The target, RNA 2',3'-cyclic phosphodiesterase from Actinomycetota: MTQTRAKAPASFEGRERIRLFCALRLPPETVRELVEWQRHAFGDARDVRVLSAEHLHITLAFLGHRPVGEVESILDALREAAAGAERPLLSLRRYRETRSVGMLALDDEGGRAGLLARDLHTRLEALGVYEPERREWLPHVTVLRFKVRPRLRPQLPDLERFSPSDAAVYLSRLRPGGAQYEVLESVVLGGR

The starting binder, a nanobody numbered sequentially along its chain: QVQLQESGGGLVQAGGSLRLSCAASGNIREIRVYGWYRQAPGKEREFVASIWSGDYTFYADSVKGRFTISRDNAKNTVYLQMNSLKPEDTAVYYCAVSRSLLQFLKGKGFYWGQGTQVTVSS

Co-folded model of the target and the binder:
Amino acid sequence: MTQTRAKAPASFEGRERIRLFCALRLPPETVRELVEWQRHAFGDARDVRVLSAEHLHITLAFLGHRPVGEVESILDALREAAAGAERPLLSLRRYRETRSVGMLALDDEGGRAGLLARDLHTRLEALGVYEPERREWLPHVTVLRFKVRPRLRPQLPDLERFSPSDAAVYLSRLRPGGAQYEVLESVVLGGR
Amino acid sequence: QVQLQESGGGLVQAGGSLRLSCAASGNIREIRVYGWYRQAPGKEREFVASIWSGDYTFYADSVKGRFTISRDNAKNTVYLQMNSLKPEDTAVYYCAVSRSLLQFLKGKGFYWGQGTQVTVSS
């Protein structure tokens, strides 16, 4: 079988732009418990979009549309930040709503998730692919989207503290029914 | 490794349609990306469309809205439906696959078919 020696098309030599973000991935058991909780907390709510299992995560950095040629550097930044990080230890603090999303705010024991996020942001800024925000990064999981704030007050899920074991770079595509995500690569936290 | 067999090429008048097929065989369980590329005489091979394992699709700007990539997992076959064809779509069309999304994004790691000719007359 002859492997082609054809050069990659120009559209994939750093000129094509793809939408990227970095996130901590939730442990599978945590995802299952959140999905079950969402069914009870939001099952009767109207005019809301309950996020599915594959959309539950803790965003570390939104990168927007980036040239494909930057992908390897972005992955290297995530690998380096992850290698130096202690695994976060997270617990639920409260449910809150903004104009467009309902989220679970998290307590960050020892500030480990915050330290990981700051390290990653510094590396991404040094690459020129990320502009730091003025506000402090705080961990949360978006669980609900809406056009009109429903003003819900659900009981929190009964979750034990949990510890993400990996982070990932996601490719994201906007679709009429919501974003579609594909994991480009995931990285184990703490050099496991 | 992977063997790819394209079919469905031919001669068509401008404004017409063709459907290309690419059947994959061999060691196929780790394929992350199926794609179509084309090469006109005297030009470099260029990207046309791709479909990823999660059914996510990308298209070159020149074909958006006219071409649709899809796949049939049961048959390990990817299709390219080409509508509203133009003379500038004339090329040899190649099926391509990659086992690594990261390598695909870098333009590397392809297995290629033999190609099928598409000719669009005015």

The site combined a strand surface (including target I18, L171 to R173 and Q180 to E182), a helical face (V68 to R79) and loops, among them the target's N-terminal stretch. All structures and binding changes were computed, and none was confirmed by measurement. The starting binder, which had no reliable pose, was the first running best.

The first round changed W to F at position 52, in CDR2, and the variant's predicted affinity was about maintained. Neither aromatic ring gave a trustworthy pose, so no contacts could be compared. W52 stayed.

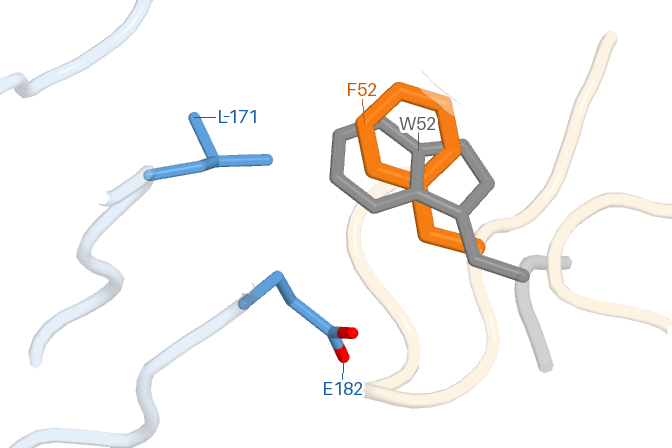
W to F at position 52 near target L171 and E182, with the old side chain gray, the new one orange and target residues blue. Throughout, dashed lines are the polar contacts of just the one model drawn; the discussion ignores those that don't recur across predictions.

Substituting R to I at position 32, in CDR1, was expected to lower affinity. A positive charge gave way to a branched hydrocarbon, but with both poses uncertain, the cause was unclear. R32 was kept.

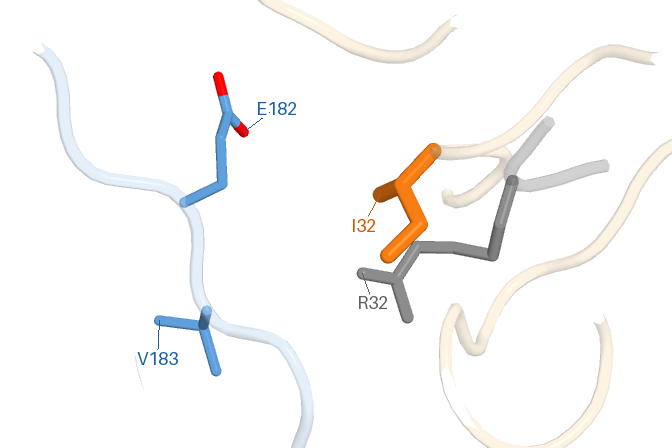
R to I at position 32, with target E182 and V183.

With Y to N at position 56, in CDR2, predicted binding went down. A small amide offers far less packing surface than a ring, though no dependable pose was available to support that explanation. Y56 remained.

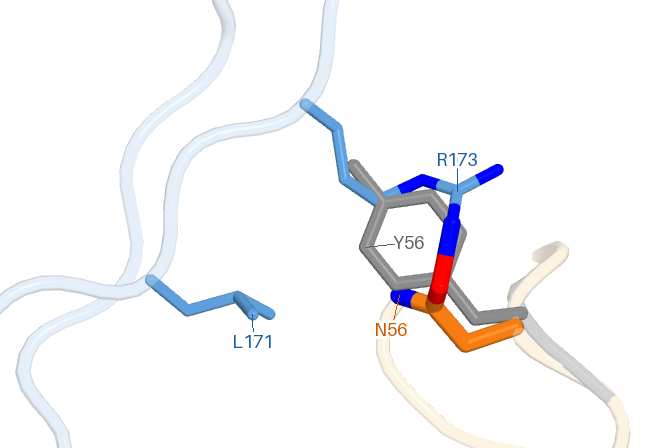
Y to N at position 56, with target L171 and R173 and the old binder laid onto the new pose.

F to L at position 104, in CDR3, was modelled as worse than the running best. The side chain stayed hydrophobic but lost its ring. The binder still had no settled placement, and the substitution was dropped.

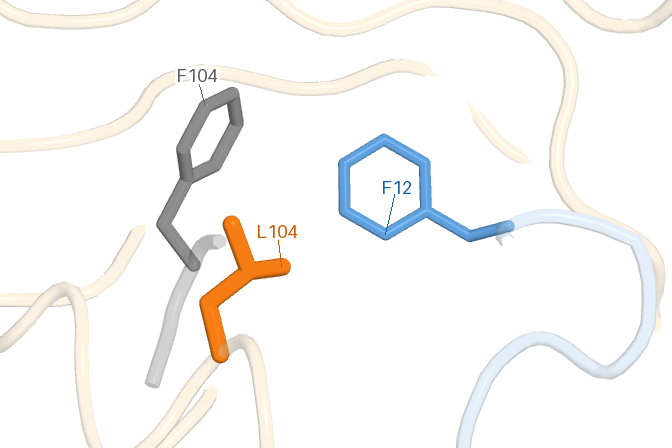
F to L at position 104, with target F12.

R to S at position 29, in CDR1, came out roughly equivalent in predicted binding. S29 made no consistent contact with the target, suggesting that this position mattered little. The starting sequence remained the running best.

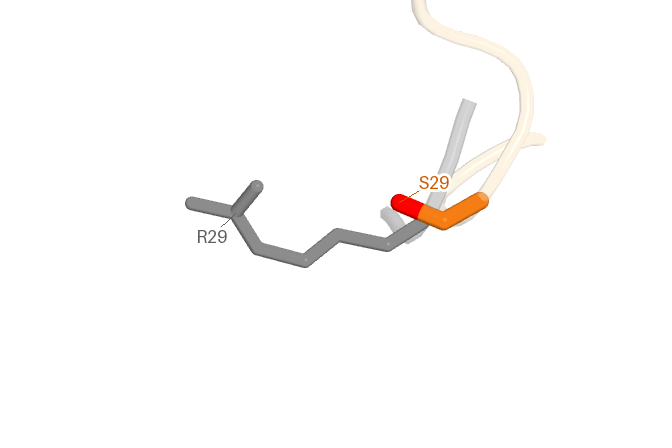
R to S at position 29, with no target residue close enough to draw.

The next round changed L to I at position 105, in CDR3, and predicted affinity increased. The previously uncertain binder now took a defined pose, with I105 against V68 and V71 of the target's helix. Isoleucine branches closer to the backbone than leucine, and that shape may have fitted the two valines better. This variant became the running best.

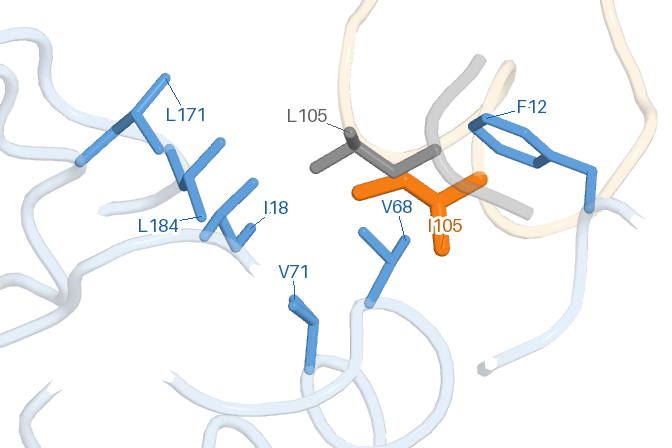
L to I at position 105, with target residues including V68 and V71.

K to R at position 108, in CDR3, was expected to leave affinity essentially intact. Neither positive side chain engaged the target steadily. Elsewhere, binder G54 lost its backbone hydrogen bond to target E182, at little apparent cost. K108 was retained.

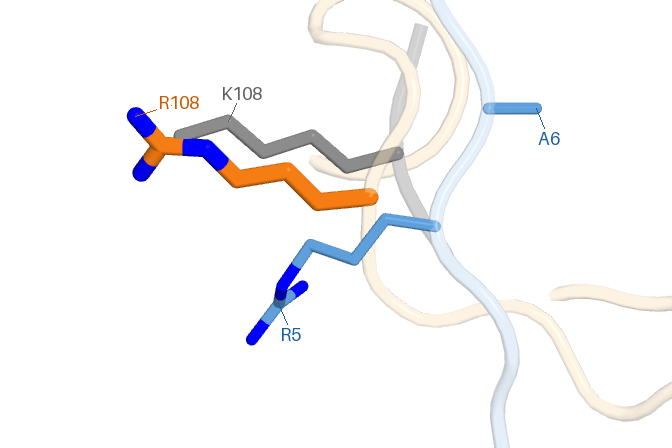
K to R at position 108, with target R5 and A6.

With S to T at position 53, in CDR2, predicted binding barely moved. S53 had hydrogen-bonded to target E182, whereas T53 packed against it. Binder R45 gained contact with target P9, while the bond from binder G54 to E182 and the packing of binder W112 on target A6 disappeared. The trade brought no clear benefit, so S53 stayed.

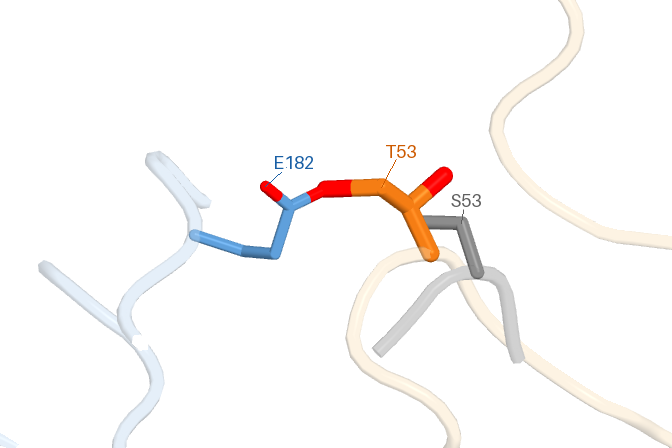
S to T at position 53, with target E182.

F to K at position 110, in CDR3, was predicted to bind less well than the running best. F110 had rested on target A8, and with lysine the pose became unreliable. A flexible, charged chain was probably a poor replacement for a ring beside that small nonpolar residue. F110 was kept.

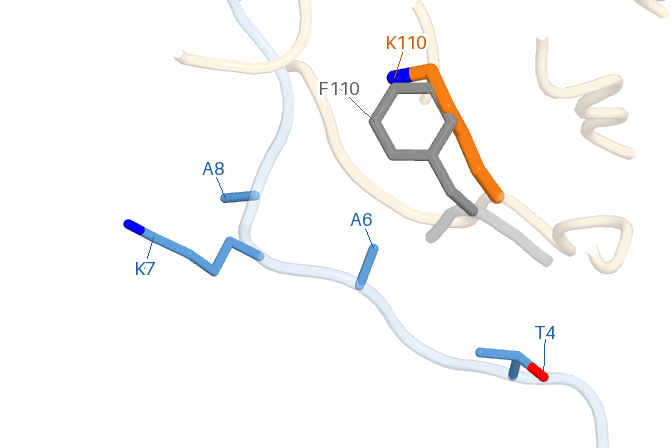
F to K at position 110, with target T4, A6, K7 and A8.

L to E at position 102, in CDR3, also came out worse in the prediction. L102 had packed against target L75, while the glutamate variant had no dependable pose. Placing a carboxylate against a hydrophobic helix residue was likely costly, and the substitution was set aside.

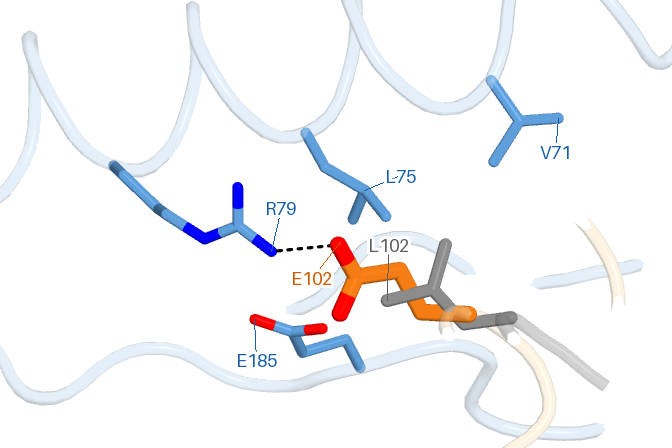
L to E at position 102, with target V71, L75, R79 and E185.

After F to Q at position 58, in CDR2, predicted affinity decreased. The ring had touched target F12, E16, I18 and V68, bridging loop, strand and helix. Glutamine left the pose uncertain, plausibly because a polar amide could not cover that largely nonpolar patch. F58 remained.

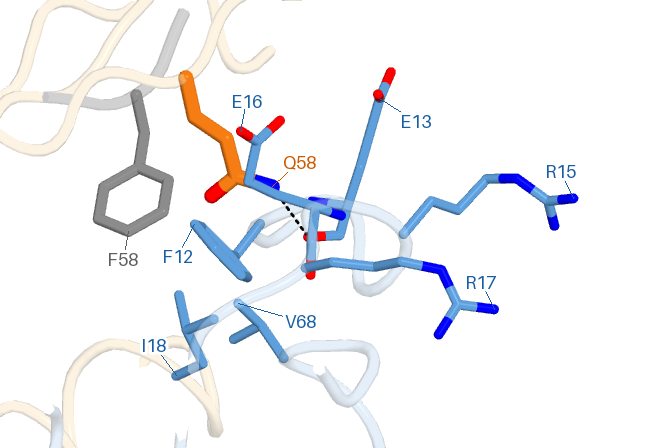
F to Q at position 58, with target residues including F12, E16, I18 and V68.

Y to P at position 56 was expected to lower affinity. In the running best, Y56 packed against target I18, L171 and R173 and hydrogen-bonded to the backbone of target R19 and S172. With proline, no reliable pose remained. Proline and the earlier asparagine both lack tyrosine's reach and aromatic face, which could explain both losses. Y56 stayed.

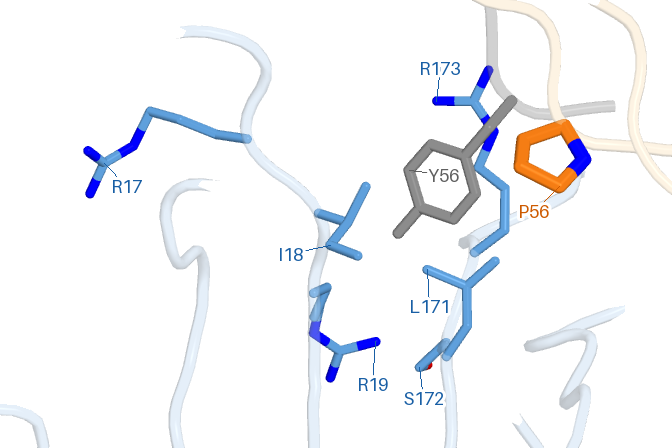
Y to P at position 56, with target residues including I18, R19, L171, S172 and R173.

With F to Y at position 110, predicted binding held about level. Tyrosine kept the packing on target A8, while binder R45 picked up target P9 and binder G54 lost its bond to target E182. Set beside the lysine result, this suggested that the ring mattered and an added hydroxyl was tolerated. The running best was unchanged.

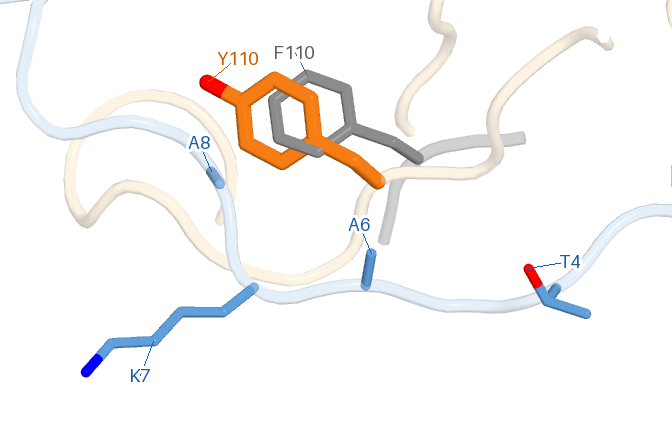
F to Y at position 110, with target T4, A6, K7 and A8.

F to S at position 58 was modelled as worse than the running best. The ring's contacts with target F12, E16, I18 and V68 gave way to an uncertain pose. Both polar replacements had now fallen short, pointing to a need for hydrophobic bulk, and F58 was retained.

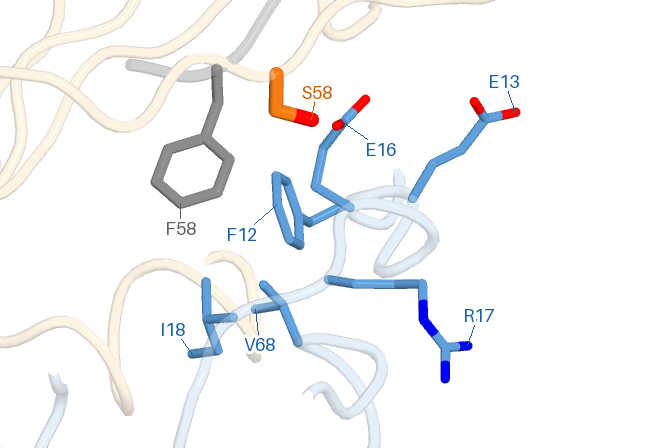
F to S at position 58, with target residues including F12, E16, I18 and V68.

Y to T at position 111, in CDR3, came out approximately equivalent in predicted binding. Y111 had leaned on target Q3, whereas threonine found no steady partner, and the bond from binder G54 to target E182 again vanished. Both contacts seemed dispensable, but with nothing gained, Y111 stayed.

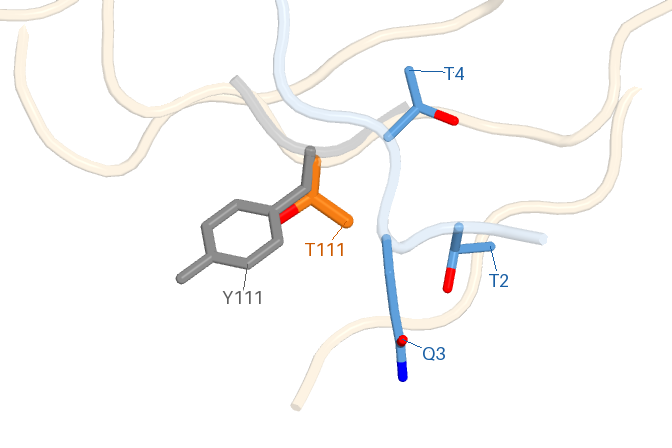
Y to T at position 111, with target T2, Q3 and T4.

After G to L at position 54, in CDR2, predicted affinity increased greatly. Glycine had offered only its backbone bond to target E182. Leucine packed against target L171, S172, R173, Q180, Y181 and E182, and its backbone hydrogen-bonded to target R173 and R175. The pose shifted, bringing binder W52 onto target V68 and taking binder F47 off target F12. Leucine apparently filled space along the strands that glycine had left empty, and this variant became the running best.

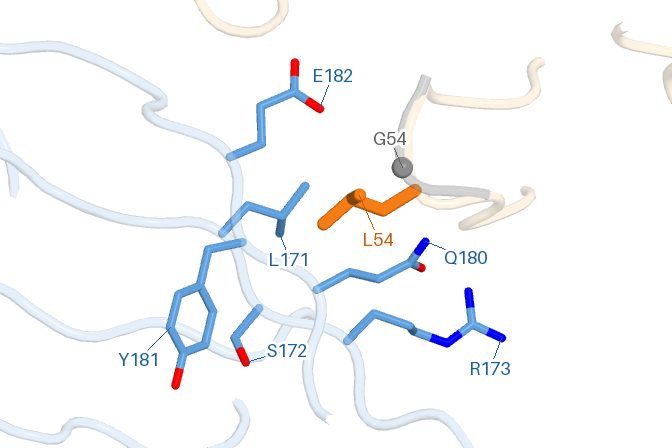
G to L at position 54, with target L171, S172, R173, Q180, Y181 and E182.

F to W at position 104 was expected to raise affinity. F104 had packed on target F12, yet W104 made no steady target contact, so its own contacts did not explain the gain. In the framework, binder F47 regained target F12 and binder W112 met target Q3. Given leucine's poorer showing in the starting binder, a large ring here may have helped indirectly by shaping CDR3. The substitution was carried forward.

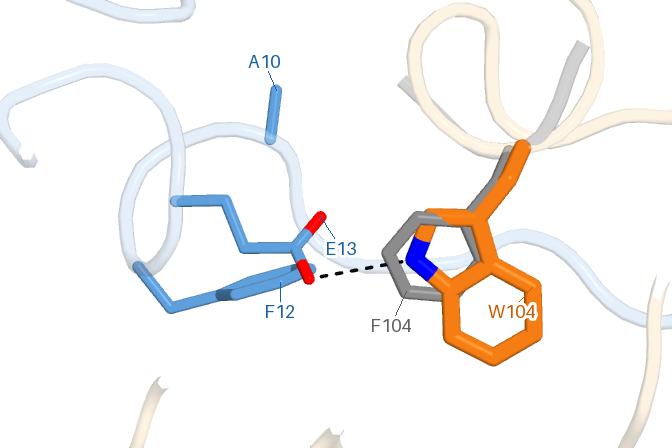
F to W at position 104, with target A10, F12 and E13.

With L to F at position 54, predicted binding fell sharply. Phenylalanine kept the backbone bonds to target R173 and R175 and the packing on R173 and Q180 to E182, but lost target L171 and S172. Binder W112 also lost target Q3. With glycine apparently too small and the rigid ring poorly fitted, shape seemed to matter as well as size. L54 was kept.

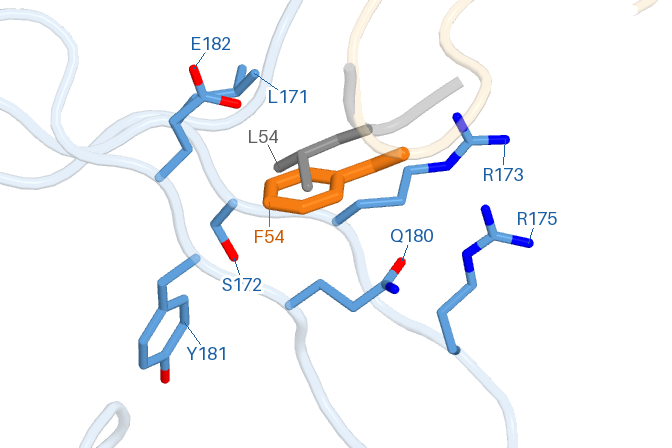
L to F at position 54, with target residues including L171, S172, R173, R175 and E182.

The best design overall combined L to I at position 105, G to L at position 54 and F to W at position 104. It was predicted to bind far better than the start, with a confidently modelled interface.

Its sequence: QVQLQESGGGLVQAGGSLRLSCAASGNIREIRVYGWYRQAPGKEREFVASIWSLDYTFYADSVKGRFTISRDNAKNTVYLQMNSLKPEDTAVYYCAVSRSLLQWIKGKGFYWGQGTQVTVSS

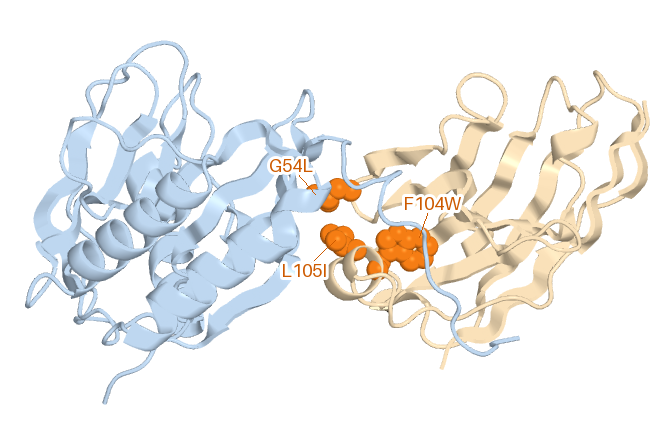
The final complex, with the target pale blue, the binder pale orange and side chains that differ from the start as orange spheres.

Against this target, the predictions favored a hydrophobic interface led by CDR2: leucine at binder position 54 along the strands, tyrosine at 56 for packing and backbone hydrogen bonds, and phenylalanine at 58 over target I18 and V68. In CDR3, they favored aliphatic side chains facing the helix, with I105 on target V68 and V71 and L102 on target L75, plus tryptophan at 104 and an aromatic ring at 110, although neither of those rings contacted the target steadily in the final model.

That model also had salt bridges from binder R32, D55 and K64 to target E182, R175 and E16, respectively. Only R32 was tested among these, and the predictions preferred it to isoleucine. Positions 29, 52, 53, 108 and 111 tolerated the substitutions tried. The predictions argued against glycine or phenylalanine at 54, asparagine or proline at 56, polar replacements at 58, leucine at 104, and glutamate at 102 or lysine at 110.